# Side-chain requirements of a nanobody against a Burkholderiales monooxygenase

The site studied on the antibiotic biosynthesis monooxygenase from Burkholderiales posed a mixed chemical problem. Its largely helical surface placed aromatic and aliphatic side chains beside glutamines and acidic residues, so a binder had to cover nonpolar groups while finding partners for polar ones. All structures and binding effects described here were predicted by computation, and none was measured.

Target sequence: MQYTVALQDFPEIPADVRQQAERRYGKTLEKALGGADEVGIAYRAWTNAEDSSEDELSADDRTQALRWQKAAMKAQTEGFNGLGEAPEAYFEIKLVR

Starting nanobody sequence: EVQLVESGGGLVQPGGSLRLSCAASGFTLNIFSWIGWVRRAPGKGEELVARVNIGLGYTSYADSVKGRFTISADISKNTAYLQMNSLRVEDTAVYYCAKFRGRYTDIERGVEYWGQGTLVTVSS

Here is the predicted structure of the unmutated complex.
Amino acid sequence: MQYTVALQDFPEIPADVRQQAERRYGKTLEKALGGADEVGIAYRAWTNAEDSSEDELSADDRTQALRWQKAAMKAQTEGFNGLGEAPEAYFEIKLVR
Amino acid sequence: EVQLVESGGGLVQPGGSLRLSCAASGFTLNIFSWIGWVRRAPGKGEELVARVNIGLGYTSYADSVKGRFTISADISKNTAYLQMNSLRVEDTAVYYCAKFRGRYTDIERGVEYWGQGTLVTVSS
Repeated sequence: MQYTVALQDFPEIPADVRQQAERRYGKTLEKALGGADEVGIAYRAWTNAEDSSEDELSADDRTQALRWQKAAMKAQTEGFNGLGEAPEAYFEIKLVR
Repeated sequence: EVQLVESGGGLVQPGGSLRLSCAASGFTLNIFSWIGWVRRAPGKGEELVARVNIGLGYTSYADSVKGRFTISADISKNTAYLQMNSLRVEDTAVYYCAKFRGRYTDIERGVEYWGQGTLVTVSS
């Protein structure tokens, strides 16, 4: 499963700085989750969890979504490292087929 | 069944502060949840005031409230909060708690559960 990372809502950021932040974010995710395929699995579980009521979420999806949450918090810290303040900025994952 | 019950509204003078609470029942707020506040001023449409994803800490605010309002949630109390400081007359509105479907902010399609609203009046 392929994915892309895009830094959203960061004002007036040079393209090379944005791309470096996106790469830091993705690299941190892959290290934390065990590879690019594992990133896709965990992210899909996270989006399923966001879209589901508690009773509808499988145990496997819950486990993977929790792995995503922990990895994403770490990746968010690394991705924003060295950048100025942008309180609404965030990293967006898109699954690609 | 599912309910979102707001409290903390009332009459306050300009420059004052209020803290709104939104107690959820019939479901559990968790790290996956997007929850926030929508307001409707007299004669105006709905405005997304603030929202947060609890697990990632992502927040967004309407431009009109940035720096004055702070959204938060406490999973252990199944409750979301809106701290409103430096209130202005134009903040007068009914404030609704809203649980969103995923990360979508489209009020018409993106709200899964609505609260019944709490009135905030900012007036001398």

Residues were numbered sequentially along each chain, not by an antibody convention. Each mutant was made from, and compared with, the best design so far, termed the working design.

## The helical face and its acidic edge

The first mutant combined Ile31Tyr and Gly102Asn, and its predicted interaction with the target suffered greatly. In CDR1, Ile31 had rested against target Leu66 and Gln69, while Gly102 in CDR3 had shared a backbone hydrogen bond with target Glu50. Either larger side chain might have crowded the interface, but no reliable complex emerged to show this. Both edits were discarded.

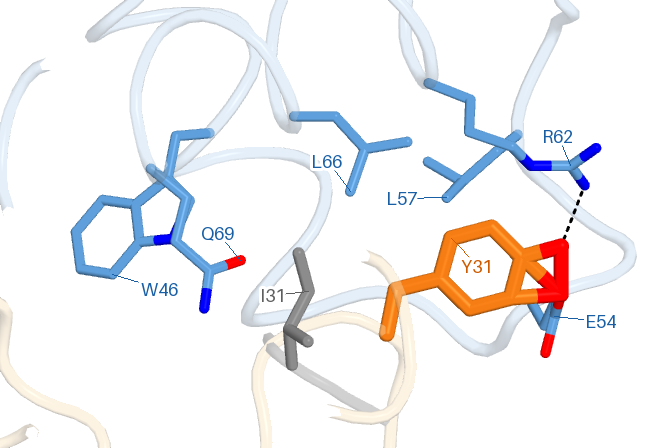
Ile31Tyr near target Trp46, Leu66 and Gln69, with the old side chain gray, the new one orange and target residues blue. The close-ups each come from a single predicted structure, whose polar contacts are dashed; the text follows the consensus of the predictions, so the two can differ.

The binder bearing Trp34His was predicted to engage the target more tightly, and became the working design. The CDR1 tryptophan had both leaned on target Glu50 and hydrogen-bonded to it. Histidine, whose smaller ring also offers an NH donor, kept the bond without the packing, and binder Leu56 lost its contact with target Gln69. These changes did not explain the gain.

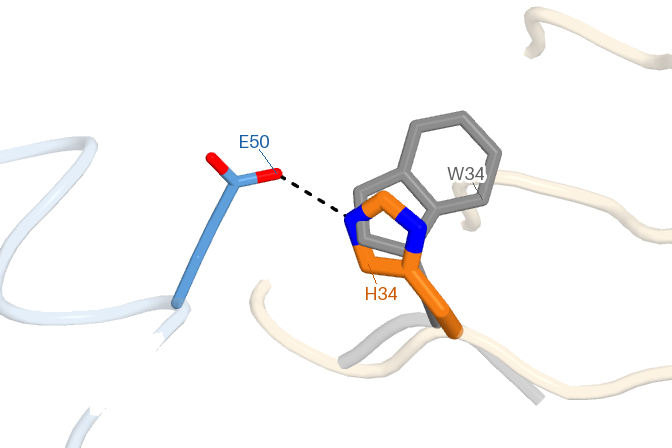
Trp34His beside target Glu50.

The model estimated that Phe32His with Arg103Asn sharply diminished binding, and the pair was dropped. Binder Phe32 had occupied a nonpolar patch formed by target Trp46, Ala49 and Ala65, while Arg103 in CDR3 had touched target Thr47 and formed a salt bridge with Glu50. The mutant could not be placed with confidence. A more polar ring and the loss of a positive charge were both plausible causes.

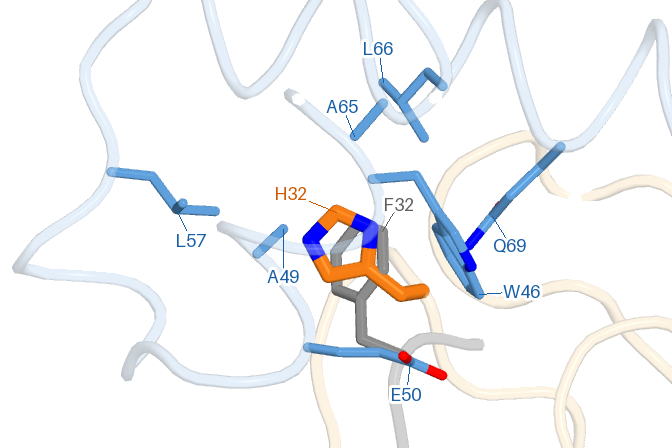
Phe32His among target Trp46, Ala49, Leu57 and Ala65.

With Ile31Ser and Thr105Tyr, the modelled interaction was severely undermined, and neither edit was kept. Binder Ile31 had lain against target Trp46 and Gln69, whereas Thr105 in CDR3 had no persistent partner. Serine may have supplied too little nonpolar surface, or tyrosine may have disturbed its loop, but the mutant's geometry was too uncertain to tell.

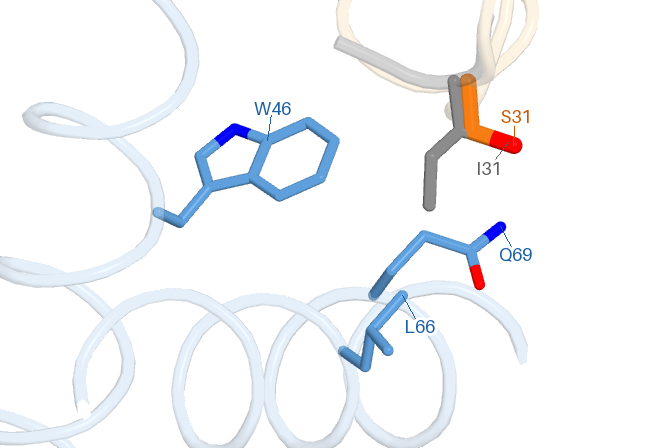
Ile31Ser superposed on the working design, near target Trp46, Leu66 and Gln69.

## CDR2 and its neighbours

Asn53Gln and Tyr58His gave a much tighter predicted hold, and both CDR2 edits entered the working design. Asn53 had only grazed target Trp46 and Glu50, whereas glutamine, one methylene longer, settled against Trp46. His58 retained the tyrosine's hydrogen bond to target Gln76 and its packing on Tyr90, but gave up packing on Gln76 and a bond to the Phe91 backbone.

Elsewhere, binder Leu56 gained contact with target Gln69 and Met73, binder Arg103 gained a backbone hydrogen bond to target Asp51, and binder Gly102 lost its bond to target Glu50. Closer seating of CDR2 on the helices may have produced the gain, although neither edit could be credited separately.

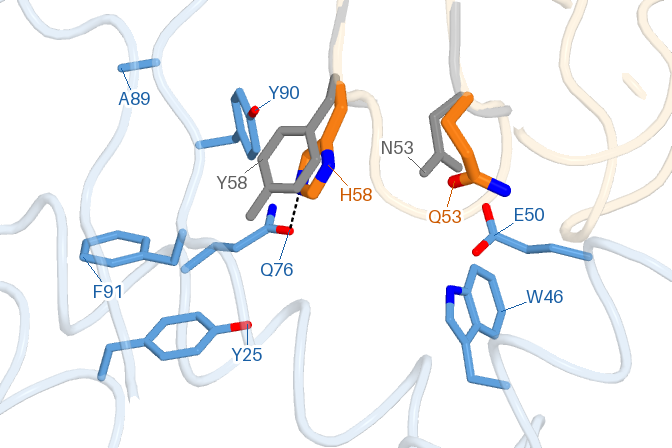
Asn53Gln and Tyr58His with target Trp46, Glu50, Gln76 and Tyr90.

Asn30Thr and Gly55Lys together strongly disfavored predicted binding and were rejected. Binder Asn30 had hydrogen-bonded to target Glu54, and the backbone of binder Gly55 to target Gln69. Glycine permits close approaches and backbone angles that other residues tolerate poorly, so lysine may have distorted the CDR2 turn. Without a dependable bound structure, disruption at position 30 also remained possible.

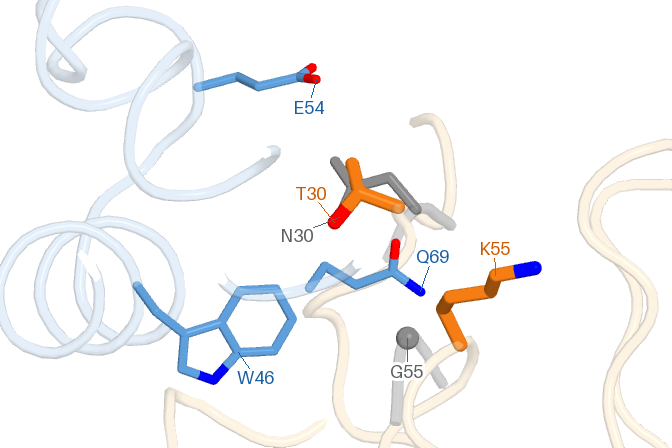
Asn30Thr and Gly55Lys superposed on the working design, near target Trp46, Glu54 and Gln69.

In the mutant carrying Phe32Ile and Thr59Tyr, the computed interaction suffered badly, and the working design stood. Binder Phe32 had contacted target Trp46, Ala49, Leu57 and Ala65, and binder Thr59 had bonded to the backbone of target Pro87. No clear binding mode was found. Isoleucine may have been the wrong shape to replace a flat ring, or tyrosine may have carried its hydroxyl too far out to preserve the bond.

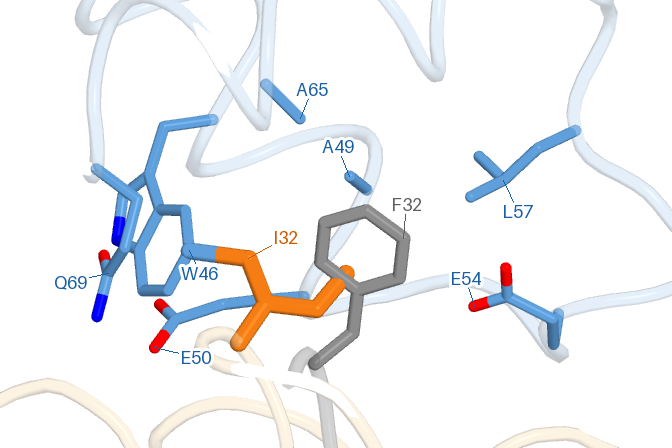
Phe32Ile among target Trp46, Ala49, Leu57 and Ala65.

The binder bearing Gly55Arg and His58Thr was expected to engage the target far less tightly than the working design, and was set aside. It put a long side chain where binder Gly55 had bonded to target Gln69, and removed the ring that had reached target Gln76 and Tyr90. Crowding or lost reach could each have been responsible, but the new contacts were unresolved.

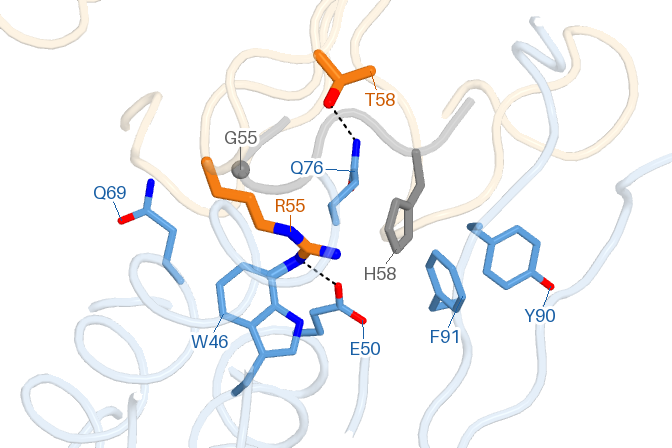
Gly55Arg and His58Thr with target Gln69, Gln76 and Tyr90.

The model estimated that Gln53Tyr alone greatly diminished binding, so glutamine was retained. Binder Gln53 had packed against target Trp46, and the tyrosine mutant yielded no trustworthy complex. Since both asparagine and glutamine had been accommodated here, the space beside Trp46 probably suited a slender amide better than a bulky, rigid ring.

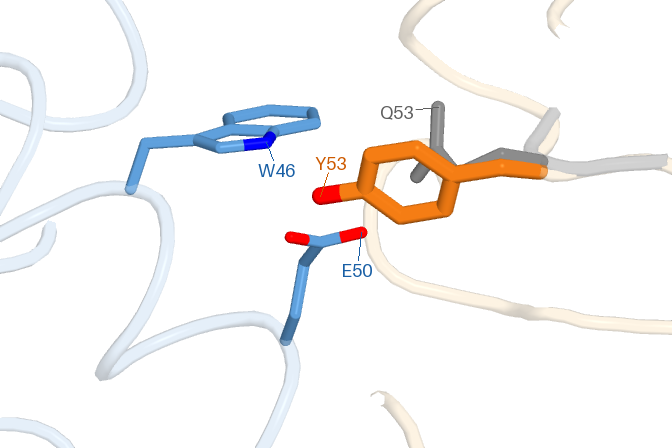
Gln53Tyr superposed on the working design, near target Trp46 and Glu50.

## CDR1 and CDR3 around the target's carboxylates

Owing to His34Asn, the predicted interaction was undermined, and histidine stayed. Asparagine still hydrogen-bonded to target Glu50, but binder Thr59 lost its bond to target Pro87. Binder Arg103 also lost a salt bridge with target Asp51 while gaining a hydrogen bond to Tyr43. A donor at position 34 thus seemed insufficient by itself, perhaps because a ring helped to position the surrounding loops.

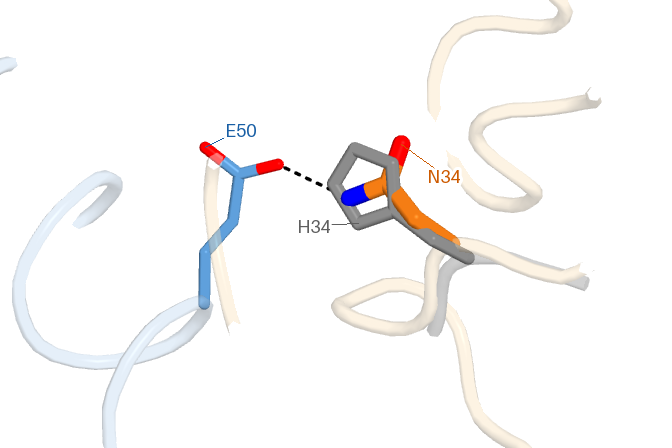
His34Asn beside target Glu50.

The effect of His58Asn with Gly102Tyr was a much looser computed hold, and neither edit was carried forward. Binder His58 had engaged target Gln76 and Tyr90, while binder Gly102 had only brushed target Glu50 and Asp51. The mutant had no convincing bound arrangement. Asparagine may have sacrificed packing against Tyr90, or tyrosine may have lacked room beside the acidic pair.

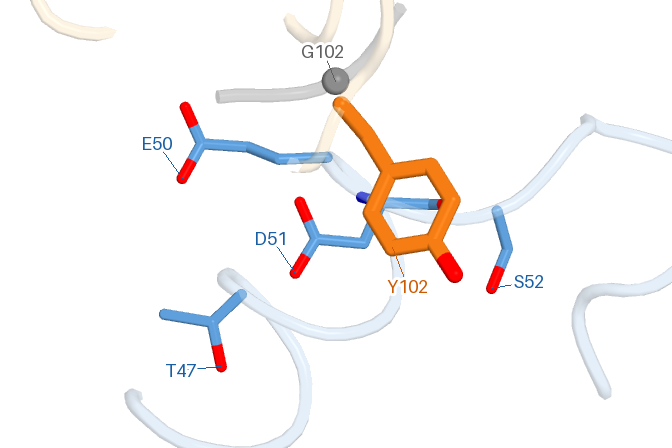
Gly102Tyr superposed on the working design, near target Thr47, Glu50 and Asp51.

Ile31Val and Tyr104Glu together favored predicted binding and joined the working design. Valine, shorter by one carbon, kept the contact with target Gln69 but not that with Trp46. Binder Phe32 gained packing on target Leu66, as did binder Arg103 on target Asp51. Position 104 in CDR3 had no stable target contact before or after. The benefit may therefore have come from adjustment of neighbouring residues, with each edit's share unknown.

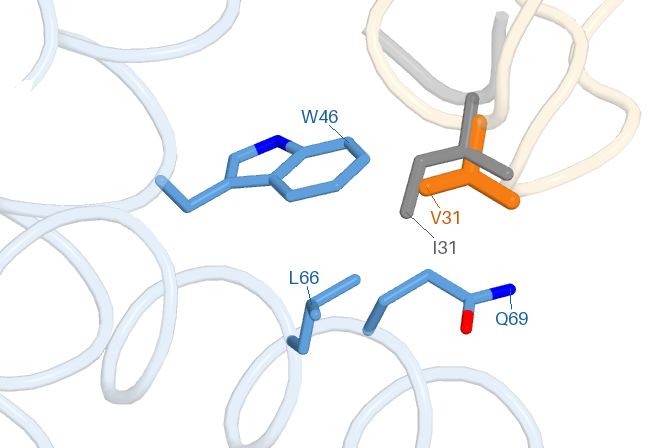
Ile31Val near target Trp46, Leu66 and Gln69.

With Arg103Lys, the modelled interaction suffered, and arginine was kept. It had packed along target Thr47, Glu50 and Asp51, holding Asp51 through both a salt bridge and a backbone hydrogen bond. Lysine retained only the packing on Glu50. Because the charge was unchanged, the broad guanidinium group and its several donors probably made the difference.

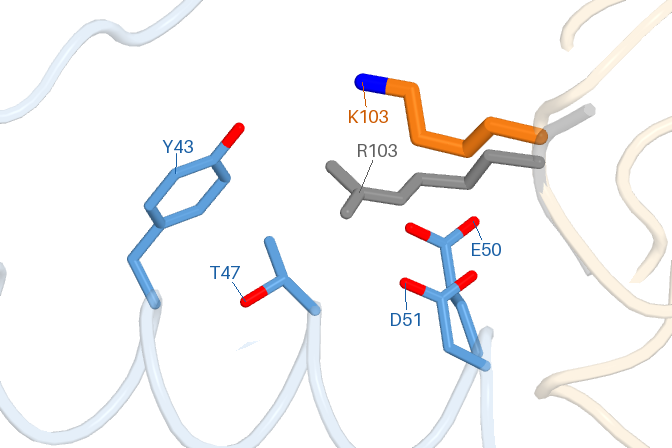
Arg103Lys with target Tyr43, Thr47, Glu50 and Asp51.

## The nonpolar centre and its polar border

The binder bearing His34Leu and Gly55Leu was predicted to engage the target much less tightly, and was discarded. Leucine could not reproduce the hydrogen bond from the His34 side chain to target Glu50, and at position 55 it may have hindered the backbone's approach to target Gln69. No credible complex was available to separate these effects.

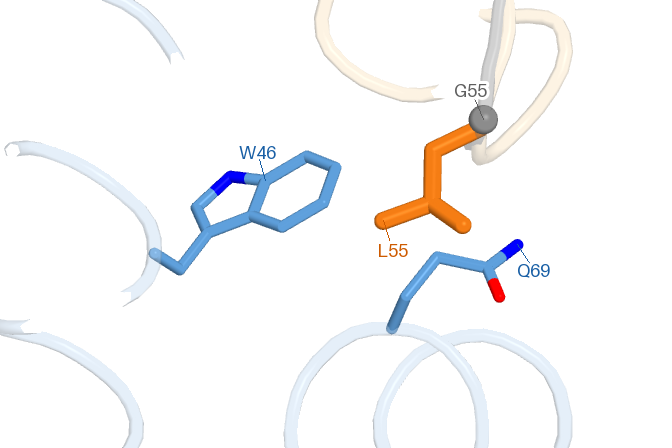
Gly55Leu superposed on the working design, near target Trp46 and Gln69.

Phe32Ile combined with Arg103Lys was estimated to diminish binding severely, leaving the working design unchanged. The edits removed the ring lying on target Trp46, Ala49, Ala65 and Leu66 and the guanidinium paired with target Asp51, and the mutant's placement was uncertain. Lysine alone had been less damaging in the same background, which suggested that losing the phenylalanine carried an additional cost.

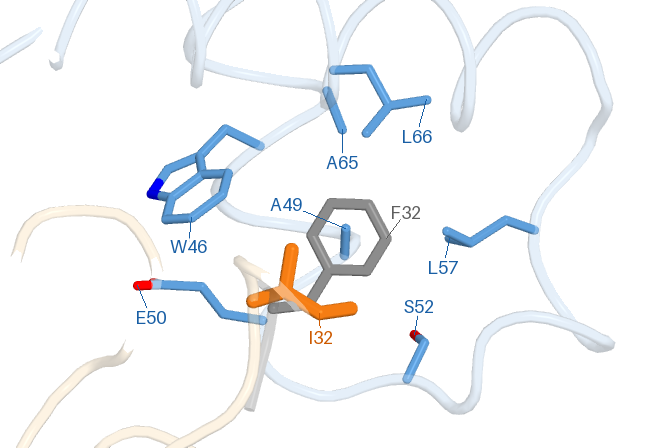
Phe32Ile among target Trp46, Ala49, Ala65 and Leu66.

With Leu56Phe, the computed interaction was greatly undermined, and leucine remained in CDR2. Phenylalanine kept the contacts with target Trp46, Gln69 and Met73 and added Ala72, but lost the backbone hydrogen bond to Gln76. Binder Val31 left target Gln69, and binder Thr59 and Tyr61 lost their bonds to target Pro87 and Glu88, respectively. The larger ring may have acted as a wedge, gaining local contact at the expense of the wider interface.

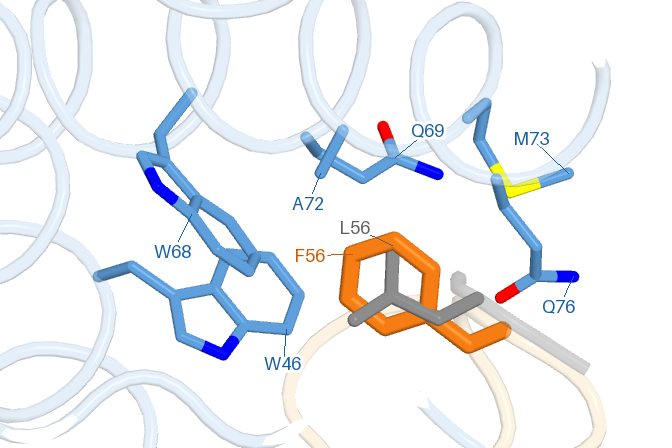
Leu56Phe among target Trp46, Gln69, Ala72, Met73 and Gln76.

The reversion His34Trp left the predicted hold about the same, and was not adopted. Tryptophan kept the hydrogen bond to target Glu50 without histidine's packing there. Meanwhile, binder Gln53 gained a bond to Glu50, and binder Lys66 came to rest against target Glu88. These gains may have compensated, suggesting that histidine's earlier advantage depended on the surrounding sequence.

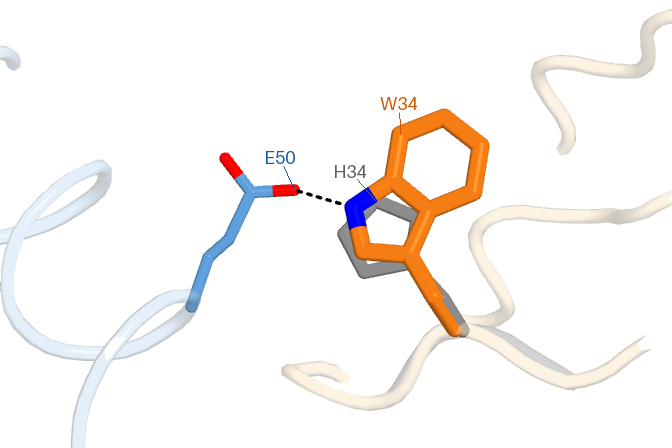
His34Trp beside target Glu50.

## The interface as a whole

The best design carried Ile31Val, Trp34His, Asn53Gln, Tyr58His and Tyr104Glu. Its interface was modelled with confidence, and its predicted binding was far better than that of the starting nanobody.

Final sequence: EVQLVESGGGLVQPGGSLRLSCAASGFTLNVFSHIGWVRRAPGKGEELVARVQIGLGHTSYADSVKGRFTISADISKNTAYLQMNSLRVEDTAVYYCAKFRGRETDIERGVEYWGQGTLVTVSS

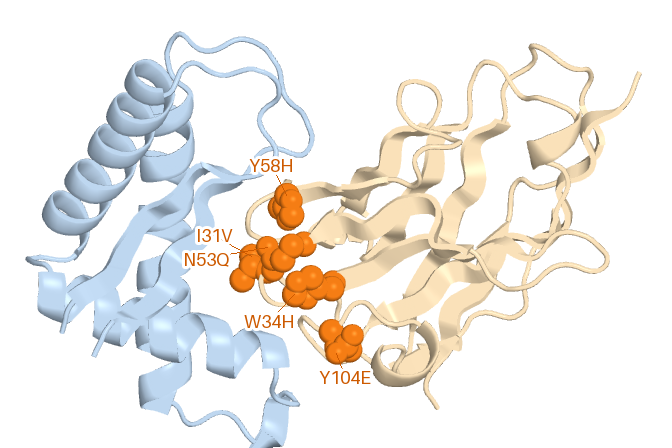
The final complex, with the target pale blue, the binder pale orange and side chains that differ from the start as orange spheres.

The predictions favored a closely fitted cluster around target Trp46, made of phenylalanine at binder position 32, glutamine at 53 and leucine at 56, with a small aliphatic residue nearby at 31. At the acidic edge they favored arginine at 103 against target Asp51, and a hydrogen-bonding ring, histidine or tryptophan, at 34 against target Glu50. A ring at 58, histidine in the best design, met target Tyr90. Binder Thr59 and the framework residues Tyr61 and Lys66 held the target's Pro87–Glu88 loop, although the framework positions were never varied.

The predictions argued against aromatic bulk at 53 or 56, asparagine at 34 and lysine at 103. They also favored leaving binder Gly55 and Gly102 intact and avoiding serine or tyrosine at 31, though that evidence came only from paired edits. Overall, they favored side chains whose shape preserved the surrounding hydrogen bonds over those that merely matched a charge or added nonpolar surface.